Supplementary Note: Sequential mutations in a nanobody designed against an ATP-binding cassette domain-containing protein

The target is an ATP-binding cassette domain-containing protein from Gammaproteobacteria, and the sequence shown may be one domain of it.

Target sequence: MVQPSDNVEFGPKPGPEPLFQLTGQDLGYGSQAVLKQLHLSIHAGEKVALLGPSGSGKSTLLRKLYHQQRHRCALLPQQLGLVEVLSVFHNIYMGRLSQRSALYNLFNLISPRPEPVTQIRSLAESLGIESLLWRSVDSLSGGQQQRTALGRALYQNCQLFIGDEPVSSVDPFRAESMLSLINQQHQTVVVALHDREQALSHFDRIIGLSRGRIVLDQPCSELEPQQLAAIYRS

Starting nanobody (VHH): EVQLVESGGGQVETGGSLRLSCQASGSVSSIKRMAWFRQRPGKEREFVATILIADDRTTYGSSVKGRFTISRDNAKSTVYLQMNSLKPEDTAVYYCYALTLDSRSWGQGTQVTVSS

A model of the two together, with the target as the first chain:
């Protein structure tokens, strides 16, 4: 198996086994094969941006990777999955439902306890949505909803993060801070992006998809910018 | 367009320290990351260290991790490479590198020689 880094060190030295691995598998959604014969390894400590046009297979790839580590990995999916009638607080709290008893969860639905309130308020402040903490999600803009969904994923406090266009609905200034928070909080990050500038500004390795195939897999330190543009010109 | 000028190279004994500087000029606001590469005698150019302009996150090559530190001065558009515990194997021409969305730029290089 060929290592995607090809003799270039970025971040911690790779361990003996990858966290995520694909070995020539066809991947699809339902009965359709969307990705064919992909070879990919991602190790602990990597900050990876996945680039490509719409329909190139990014979401399919991300979901396959997520299922390899689903118990240790926070996921921010393209369809956010927020409970729109509940508050920002309650939606973020859902990131830890499996970590707490059913009774404690029910109590926090009715009468939020000080510990989760303190934790989630701090997180909401870092995302610029503290003033909206008790607002129902259905009253929020798309960008505010996206920040709420990121808050839910961050609240999980996992070492691994997979996000499908986690900043697509937010303004550029907010997008930069959100990508920084993702990279600061997680040891290993795999994020699908459309914006080449965001990928170059925040990530160490670029994987380019086009028409279901990996057409680029290089560390940013060895990248020629024309290679990024070429991902989208097919 | 971005222009890069390296300085601070020279000769130093094994175990010594040097600090390289790289001054960027031109379209400096377009730079997304800056880095150092080196070319050892008879070898291909290799990655040494990088710093991301957006959040100052740094990454190092395995041969220099723990010994070299990349940093920058926001006010002067200058990137530094602090090289400690130098070894004869670190003898190389060190190149400054800048990556923008549309181009990459290299400096002319500065020689570092580490004597036994």
């Amino acid at each position: 198996m060929v290592q995607p880094s090809d003799n270039v060190e970025f971040g911690p030295k790779p361990g003996p086994e990858p966290l995520f691995q694909l070995t020539g598998q066809d991947l699809g959604y339902g009965s359709q094969a969307v990705l064919k014969q992909l070879h990919l390894s991602i190790h602990a400590g990597e900050k990876v941006a996945l680039l490509g046009p719409s329909g190139s297979g990014k979401s399919t790839l991300l979901r396959k990777l997520y299922h390899q580590q689903r118990h240790r990995c926070a996921l921010l999916p393209q369809q956010l999955g927020l409970v729109e009638v509940l508050s920002v607080f309650h939606n973020i709290y859902m990131g830890r439902l499996s970590q707490r008893s059913a009774l404690y969860n029910l109590f926090n639905l009715i009468s939020p306890r000080p510990e989760p309130v303190t934790q989630i308020r701090s997180l909401a402040e870092s995302l610029g949505i503290e003033s909206l903490l008790w607002r129902s999600v259905d009253s929020l803009s798309g960008g505010q909803q996206q920040r709420t969904a990121l808050g839910r994923a961050l609240y999980q406090n996992c070492q691994l993060f997979i996000g499908d266009e986690p900043v697509s609905s937010v303004d550029p200034f907010r997008a930069e801070s959100m990508l920084s928070l993702i990279n600061q909080q997680h040891q290993t990050v795999v994020v699908a992006l459309h914006d080449r500038e965001q990928a170059l500004s925040h990530f160490d390795r670029i994987i380019g998809l086009s028409r279901g195939r990996i057409v680029l897999d290089q560390p940013c330190s060895e990248l020629e910018p024309q290679q990024l543009a070429a991902i989208y010109r097919s | 367009e971005v222009q890069l000028v390296e300085s601070g190279g020279g000769q130093v004994e094994t175990g010594g320290s040097l600090r390289l500087s790289c001054q960027a000029s031109g379209s400096v606001s377009s730079i997304k990351r800056m880095a150092w590469f080196r070319q050892r005698p008879g070898k291909e150019r290799e990655f040494v260290a990088t710093i991301l302009i957006a959040d100052d996150r740094t990454t190092y090559g395995s041969s220099v991790k723990g010994r070299f530190t990349i940093s920058r001065d926001n006010a002067k558009s200058t990137v530094y490479l602090q090289m400690n515990s130098l070894k004869p194997e670190d003898t190389a021409v060190y190149y400054c590198y800048a990556l923008t969305l549309d181009s990459r730029s290299w400096g002319q290089g500065t020689q570092v020689t580490v004597s036994s």

Every structure and outcome below is a model's computed opinion of the interface; none was measured at the bench. Both chains are numbered sequentially as shown, so nanobody positions do not follow an antibody scheme.

1. The first candidate carries Arg57Tyr in CDR2 and is predicted to diminish binding relative to the starting design, which remains the incumbent. In that design, binder Arg57 lies against target Lys47, its side chain hydrogen-bonds to the backbone of target His202, and it forms a salt bridge with target Asp204. The model does not settle on a placement for Tyr57, so its new contacts are unknown. A likely reason for the loss is charge: neutral Tyr cannot replace the salt bridge to Asp204.

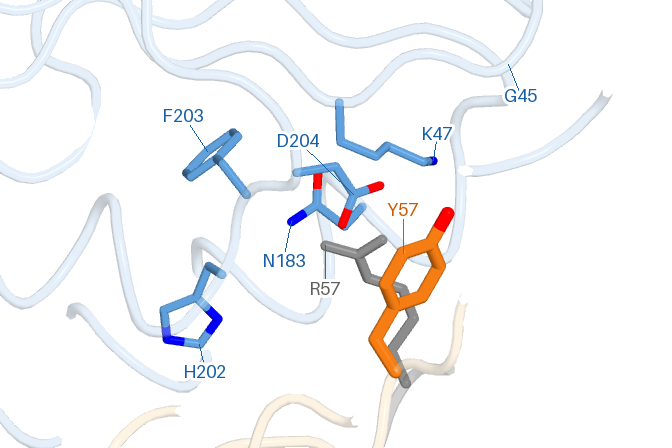
Close-up of Arg57Tyr laid onto the earlier design's pose, with the old side chain in gray, the new one in orange and target residues, including Lys47, His202 and Asp204, in blue. These views use one predicted model apiece and draw its polar contacts as dashes; the text counts only contacts that most of the models share.

2. Thr59Val + Leu101Gln, one mutation in CDR2 and one in CDR3, is predicted to diminish binding, and the starting design stays the incumbent. Binder Thr59 rests on target Phe10, while binder Leu101 lies along target Arg196. Neither replacement is placed reliably. Gln101 is more polar than Leu and may cover the Arg196 side chain less well, but the two mutations came together and their effects cannot be separated.

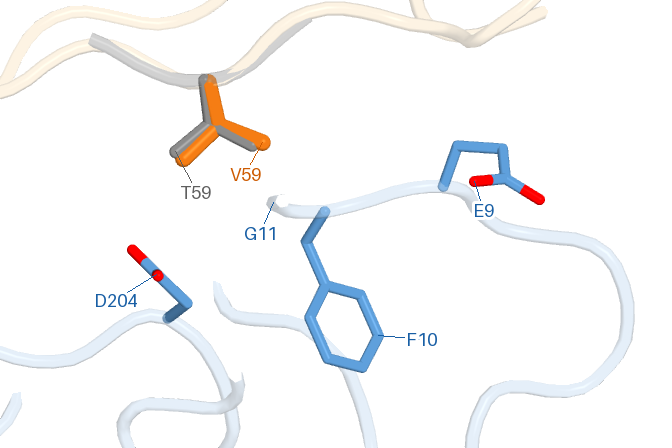
Close-up of Thr59Val laid onto the earlier design's pose, with target Glu9, Phe10, Gly11 and Asp204.

3. Tyr97Leu, in CDR3, is predicted to boost binding, and this candidate becomes the incumbent. Binder Tyr97 makes only slight contact with target Cys220, Ser221 and Leu223, and Leu97 makes even less, grazing Ser221 alone. The gain appears elsewhere: the pose shifts, and the side chain of binder Arg104 acquires hydrogen bonds to the backbone of target Ser221 and Leu223, while binder Leu99 loses its contact with target Pro225. The smaller Leu may leave room for this shift, though that is an inference.

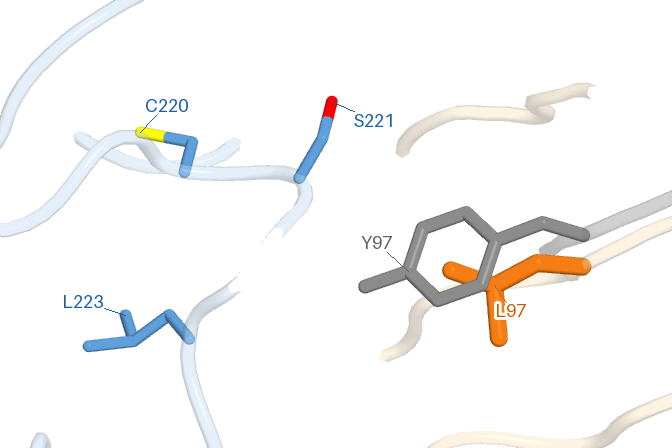
Close-up of Tyr97Leu, with target Cys220, Ser221 and Leu223.

4. Asp55Gly + Thr59Arg, both in CDR2, is predicted to diminish binding strongly, so the Leu97 design is retained. Binder Asp55 has only light contact with target Ser180 and His202, and Gly55 has no steady contact at all. Arg59, by contrast, looks busy: it lies against target Phe10 and Asp204, forms a salt bridge with Asp204, and hydrogen-bonds through its side chain to the backbone of target Gly45. Binder Leu99 also gains contact with target Ser221, while binder Arg33 loses a hydrogen bond to the backbone of target Leu200. These contacts do not explain so large a drop, and neither mutation can be singled out.

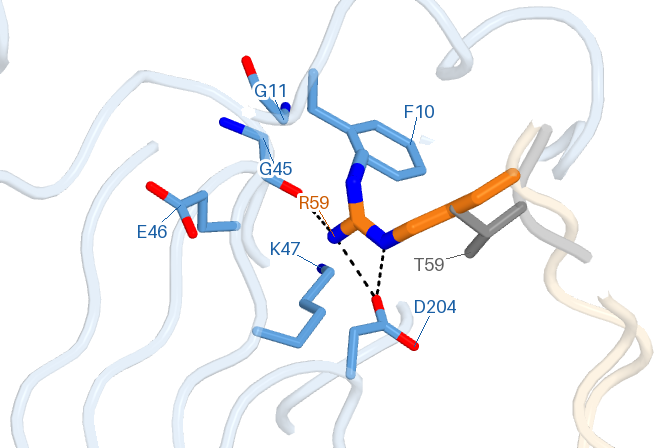
Close-up of Thr59Arg, with target Phe10, Gly45, Lys47 and Asp204 among the residues drawn.

5. With Arg33Leu + Asp102Leu, in CDR1 and CDR3, the candidate is predicted to diminish binding strongly; the incumbent is unchanged. Binder Arg33 is heavily engaged: its side chain hydrogen-bonds to the backbone of target Leu200 and Phe203, it forms a salt bridge with target Asp204, and it lies against target Cys220. Binder Asp102 only brushes target Pro225. Neither new Leu is placed reliably. Leu33 can supply neither the charge nor the hydrogen bonds of Arg, which probably contributes, although the paired design does not prove it.

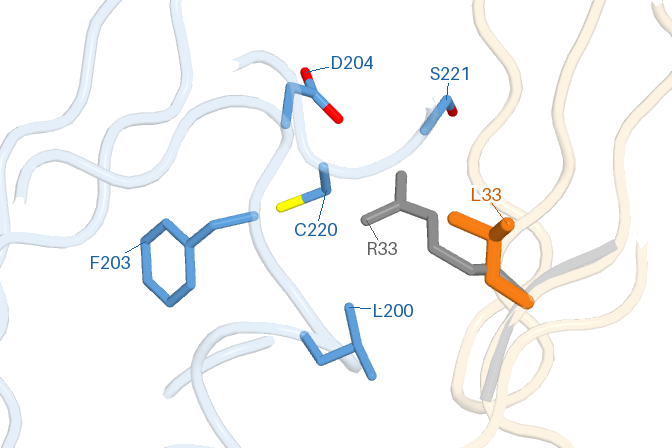
Close-up of Arg33Leu laid onto the earlier design's pose, with target Leu200, Phe203, Asp204, Cys220 and Ser221.

6. Asp55Tyr + Arg104Gln, in CDR2 and CDR3, is also predicted to diminish binding by a large margin, and the Leu97 design stays in place. Binder Arg104 forms a salt bridge with target Glu224, hydrogen-bonds through its side chain to the backbone of target Ser221 and Leu223, and contacts Glu222 and Pro225. Binder Asp55 still has only its light contacts with target Ser180 and His202. Neither replacement has a dependable placement. Neutral Gln104 would forfeit the salt bridge, a plausible cost, but Tyr55 may share the blame.

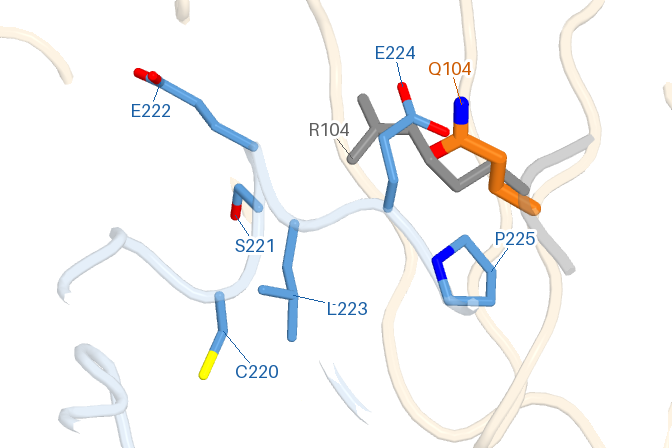
Close-up of Arg104Gln laid onto the earlier design's pose, with target Ser221, Glu222, Leu223, Glu224 and Pro225 among the residues drawn.

7. Asp55Trp + Thr59Leu, again in CDR2, is predicted to boost binding, and both mutations are carried forward in a new incumbent. Trp55 replaces a marginal contact with a broad one, covering target Lys47, Asn183, Gln184 and His202, and its side chain hydrogen-bonds to the backbone of His202. Leu59 sits against target Val8 and Asp204. Nearby, binder Phe47 reaches target Phe10, Leu52 reaches Phe203 and Ala54 reaches Ser201, while Arg57 gives up its hydrogen bond to the His202 backbone. The large aromatic surface of Trp probably helps, but the share owed to Leu59 is not isolated.

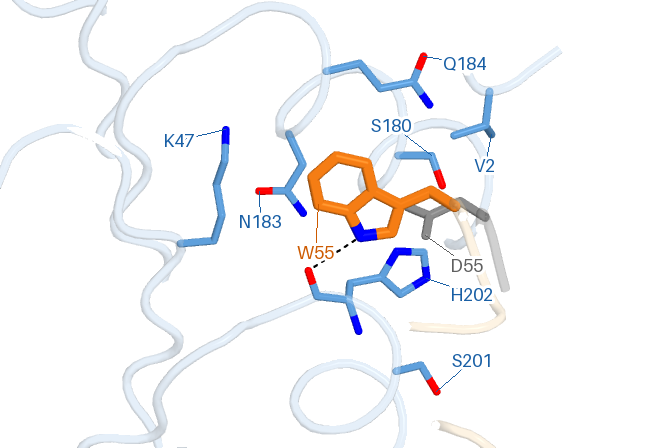
Close-up of Asp55Trp, with target Lys47, Asn183, Gln184 and His202 among the residues drawn.

8. Arg57Tyr + Leu59Thr is predicted to diminish binding strongly, leaving the Trp55/Leu59/Leu97 design as the incumbent. There, binder Arg57 contacts target Val8, Lys47 and Asp204, keeps its salt bridge with Asp204, and hydrogen-bonds through its side chain to the backbone of target Gly45, despite sitting near the like-charged Lys47. Binder Leu59 lies against Val8 and Asp204. The model gives neither mutant residue a trustworthy position. Losing the Arg57 charge is one likely cause, but this pair alone cannot separate it from the return to Thr59.

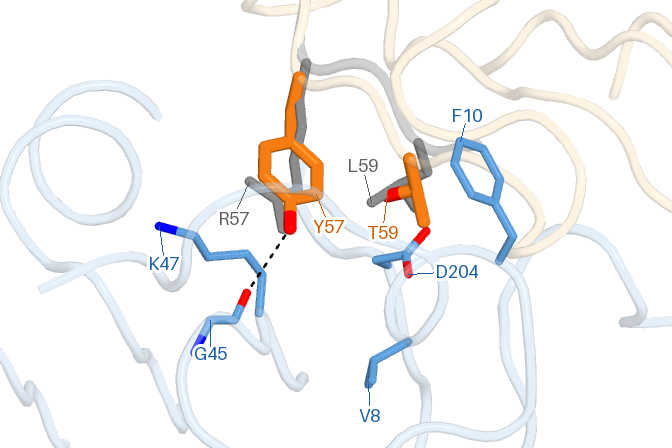
Close-up of Arg57Tyr + Leu59Thr, with target Val8, Phe10, Gly45, Lys47 and Asp204.

9. Arg57Tyr on its own is predicted to diminish binding strongly, and the incumbent stands. Tyr57 keeps contact with target Lys47 but loses Val8, Asp204 and the hydrogen bond to the Gly45 backbone. This single mutation shows that replacing Arg57 is enough for a large predicted loss, whatever happens at position 59. Tyr also removes the like charge beside Lys47, so the lost attraction to Asp204 probably outweighs that relief.

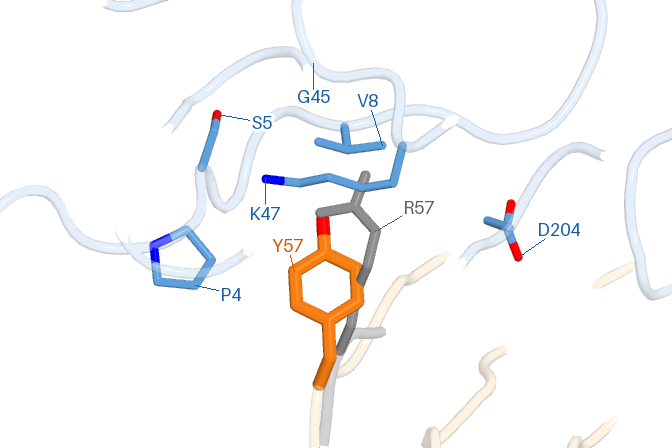
Close-up of Arg57Tyr, with target Val8, Gly45, Lys47 and Asp204 among the residues drawn.

10. Leu59Tyr, tested alone, is predicted to diminish binding strongly and is not carried forward. Binder Leu59 makes compact contacts with target Val8 and Asp204. For Tyr59 the model offers no reliable placement, so what it touches instead is unknown. Its greater size may be hard to accommodate beside these residues.

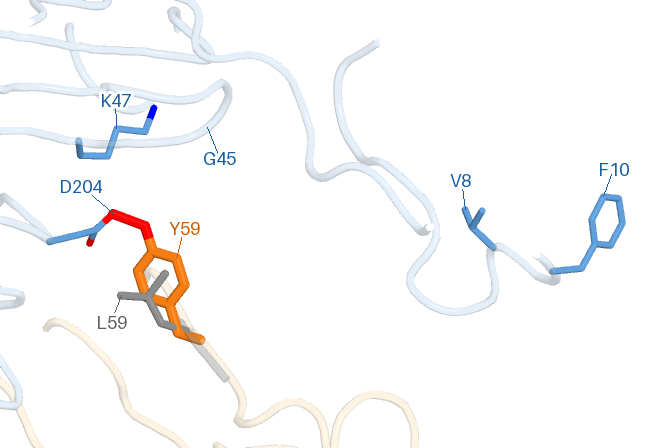
Close-up of Leu59Tyr, with target Val8, Phe10, Gly45, Lys47 and Asp204.

11. Leu52Phe, in CDR2, is predicted to diminish binding by a large margin, and the incumbent does not change. Binder Leu52 lies against target His202 and Phe203. The placement of Phe52 is uncertain. An aromatic ring might seem a natural partner for these two residues, yet the added bulk may not fit here.

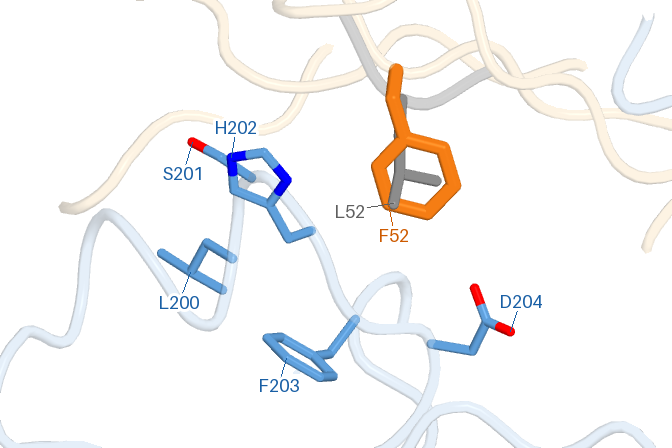
Close-up of Leu52Phe, with target Leu200, Ser201, His202, Phe203 and Asp204.

12. Leu52Met + Asp56Gly, both in CDR2, is predicted to diminish binding strongly; the incumbent remains. Binder Leu52 has the same contacts with target His202 and Phe203 as before, and binder Asp56 has no steady contact with the target. Neither mutant residue is placed with confidence. Met is nonpolar like Leu, so the known contacts do not account for the size of the loss, nor do they show which mutation matters more.

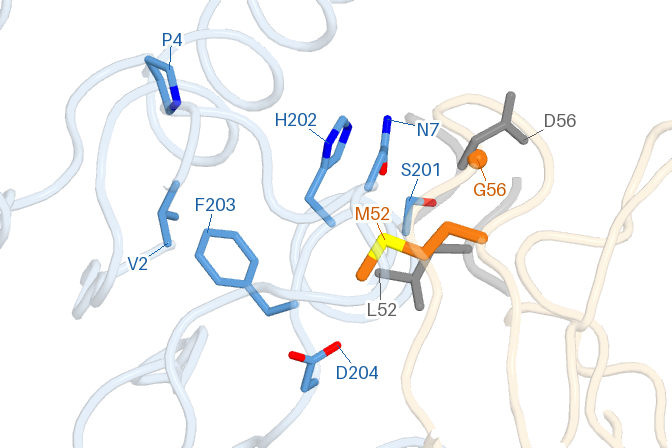
Close-up of Leu52Met + Asp56Gly, with target Ser201, His202, Phe203 and Asp204 among the residues drawn.

13. Leu101Lys + Ser103Arg, in CDR3, is predicted to diminish binding strongly, and neither mutation is kept. Binder Leu101 lies against target Arg196, and binder Ser103 makes slight contact with target Pro225. The new side chains have no dependable placement. Putting positively charged Lys101 near Arg196 is likely to be unfavorable, though the contribution of Arg103 cannot be separated.

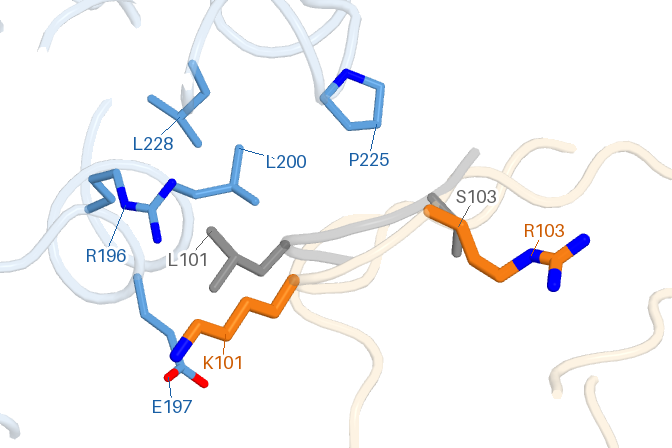
Close-up of Leu101Lys + Ser103Arg laid onto the earlier design's pose, with target Arg196, Glu197, Leu200, Pro225 and Leu228.

14. Lys32Phe, in CDR1, is predicted to diminish binding strongly, so the incumbent keeps Lys32. That residue contacts target Glu197 and Leu200 and forms a salt bridge with Glu197; Phe32 instead contacts Leu200 and Ser201. Binder Arg33 gains a salt bridge with target Asp204 and contact with Ser221 but loses Cys220. Binder Leu52 gains Ser201, whereas Phe47 loses Ser221 and Ala54 loses Ser201. The missing charge pair with Glu197 is the likeliest cost, evidently not repaid by the gains.

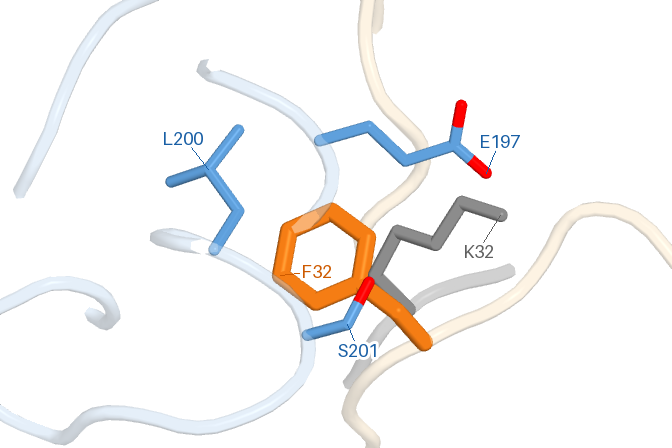
Close-up of Lys32Phe, with target Glu197, Leu200 and Ser201.

15. Leu52Asn, in CDR2, is predicted to boost binding and is carried forward. Asn52 gives up the contacts with target His202 and Phe203, but its side chain hydrogen-bonds to the backbone of target Ser201. Binder Arg33 also gains a salt bridge with target Asp204, while Phe47 loses contact with Phe10. Asn is small and polar, which probably suits the exposed backbone here better than a purely nonpolar side chain.

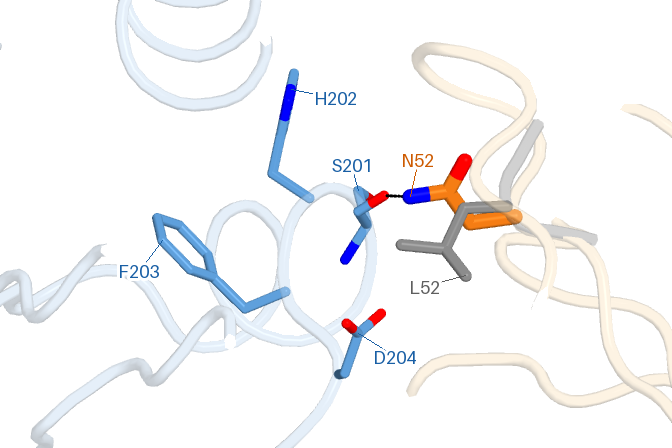
Close-up of Leu52Asn, with target Ser201, His202, Phe203 and Asp204.

This last candidate is the overall best. It combines Leu52Asn, Asp55Trp, Thr59Leu and Tyr97Leu, and is predicted to boost binding by a large margin over the starting design.

Final nanobody: EVQLVESGGGQVETGGSLRLSCQASGSVSSIKRMAWFRQRPGKEREFVATINIAWDRTLYGSSVKGRFTISRDNAKSTVYLQMNSLKPEDTAVYYCLALTLDSRSWGQGTQVTVSS

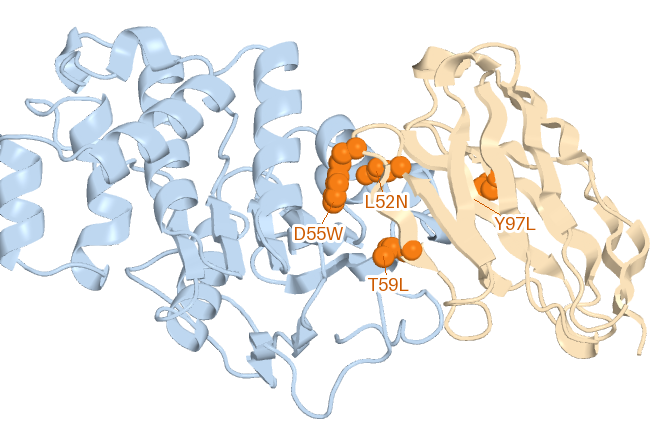
The whole final complex, with the target in pale blue, the binder in pale orange and the side chains that differ from the start shown as orange spheres.

Taken together, the predictions favor a binder that matches this target's charges and covers the surface between them. Position 57 calls for Arg, which pairs with target Asp204; Tyr fails there even alone. Position 32 favors Lys opposite Glu197, and Phe is a poor substitute. Arg33, facing Asp204 and the Phe203 backbone, and Arg104, facing Glu224 and the Ser221 and Leu223 backbone, also appear worth keeping, although each was replaced only alongside another mutation.

Between these anchors, position 52 favors Asn, which reaches the Ser201 backbone; Phe is disfavored, and Met failed only in a pair. Trp55 offers broad contact around Lys47 and His202, and Leu59 accompanies it beside Phe10 and Asp204, but their gain was shared. Tyr59 is best avoided, while the evidence against Val, Arg and Thr there is confounded. Leu101 suits the side of Arg196, with Gln and Lys both losing in pairs. Leu97 helps despite touching little, a reminder that a residue can matter through the pose it permits.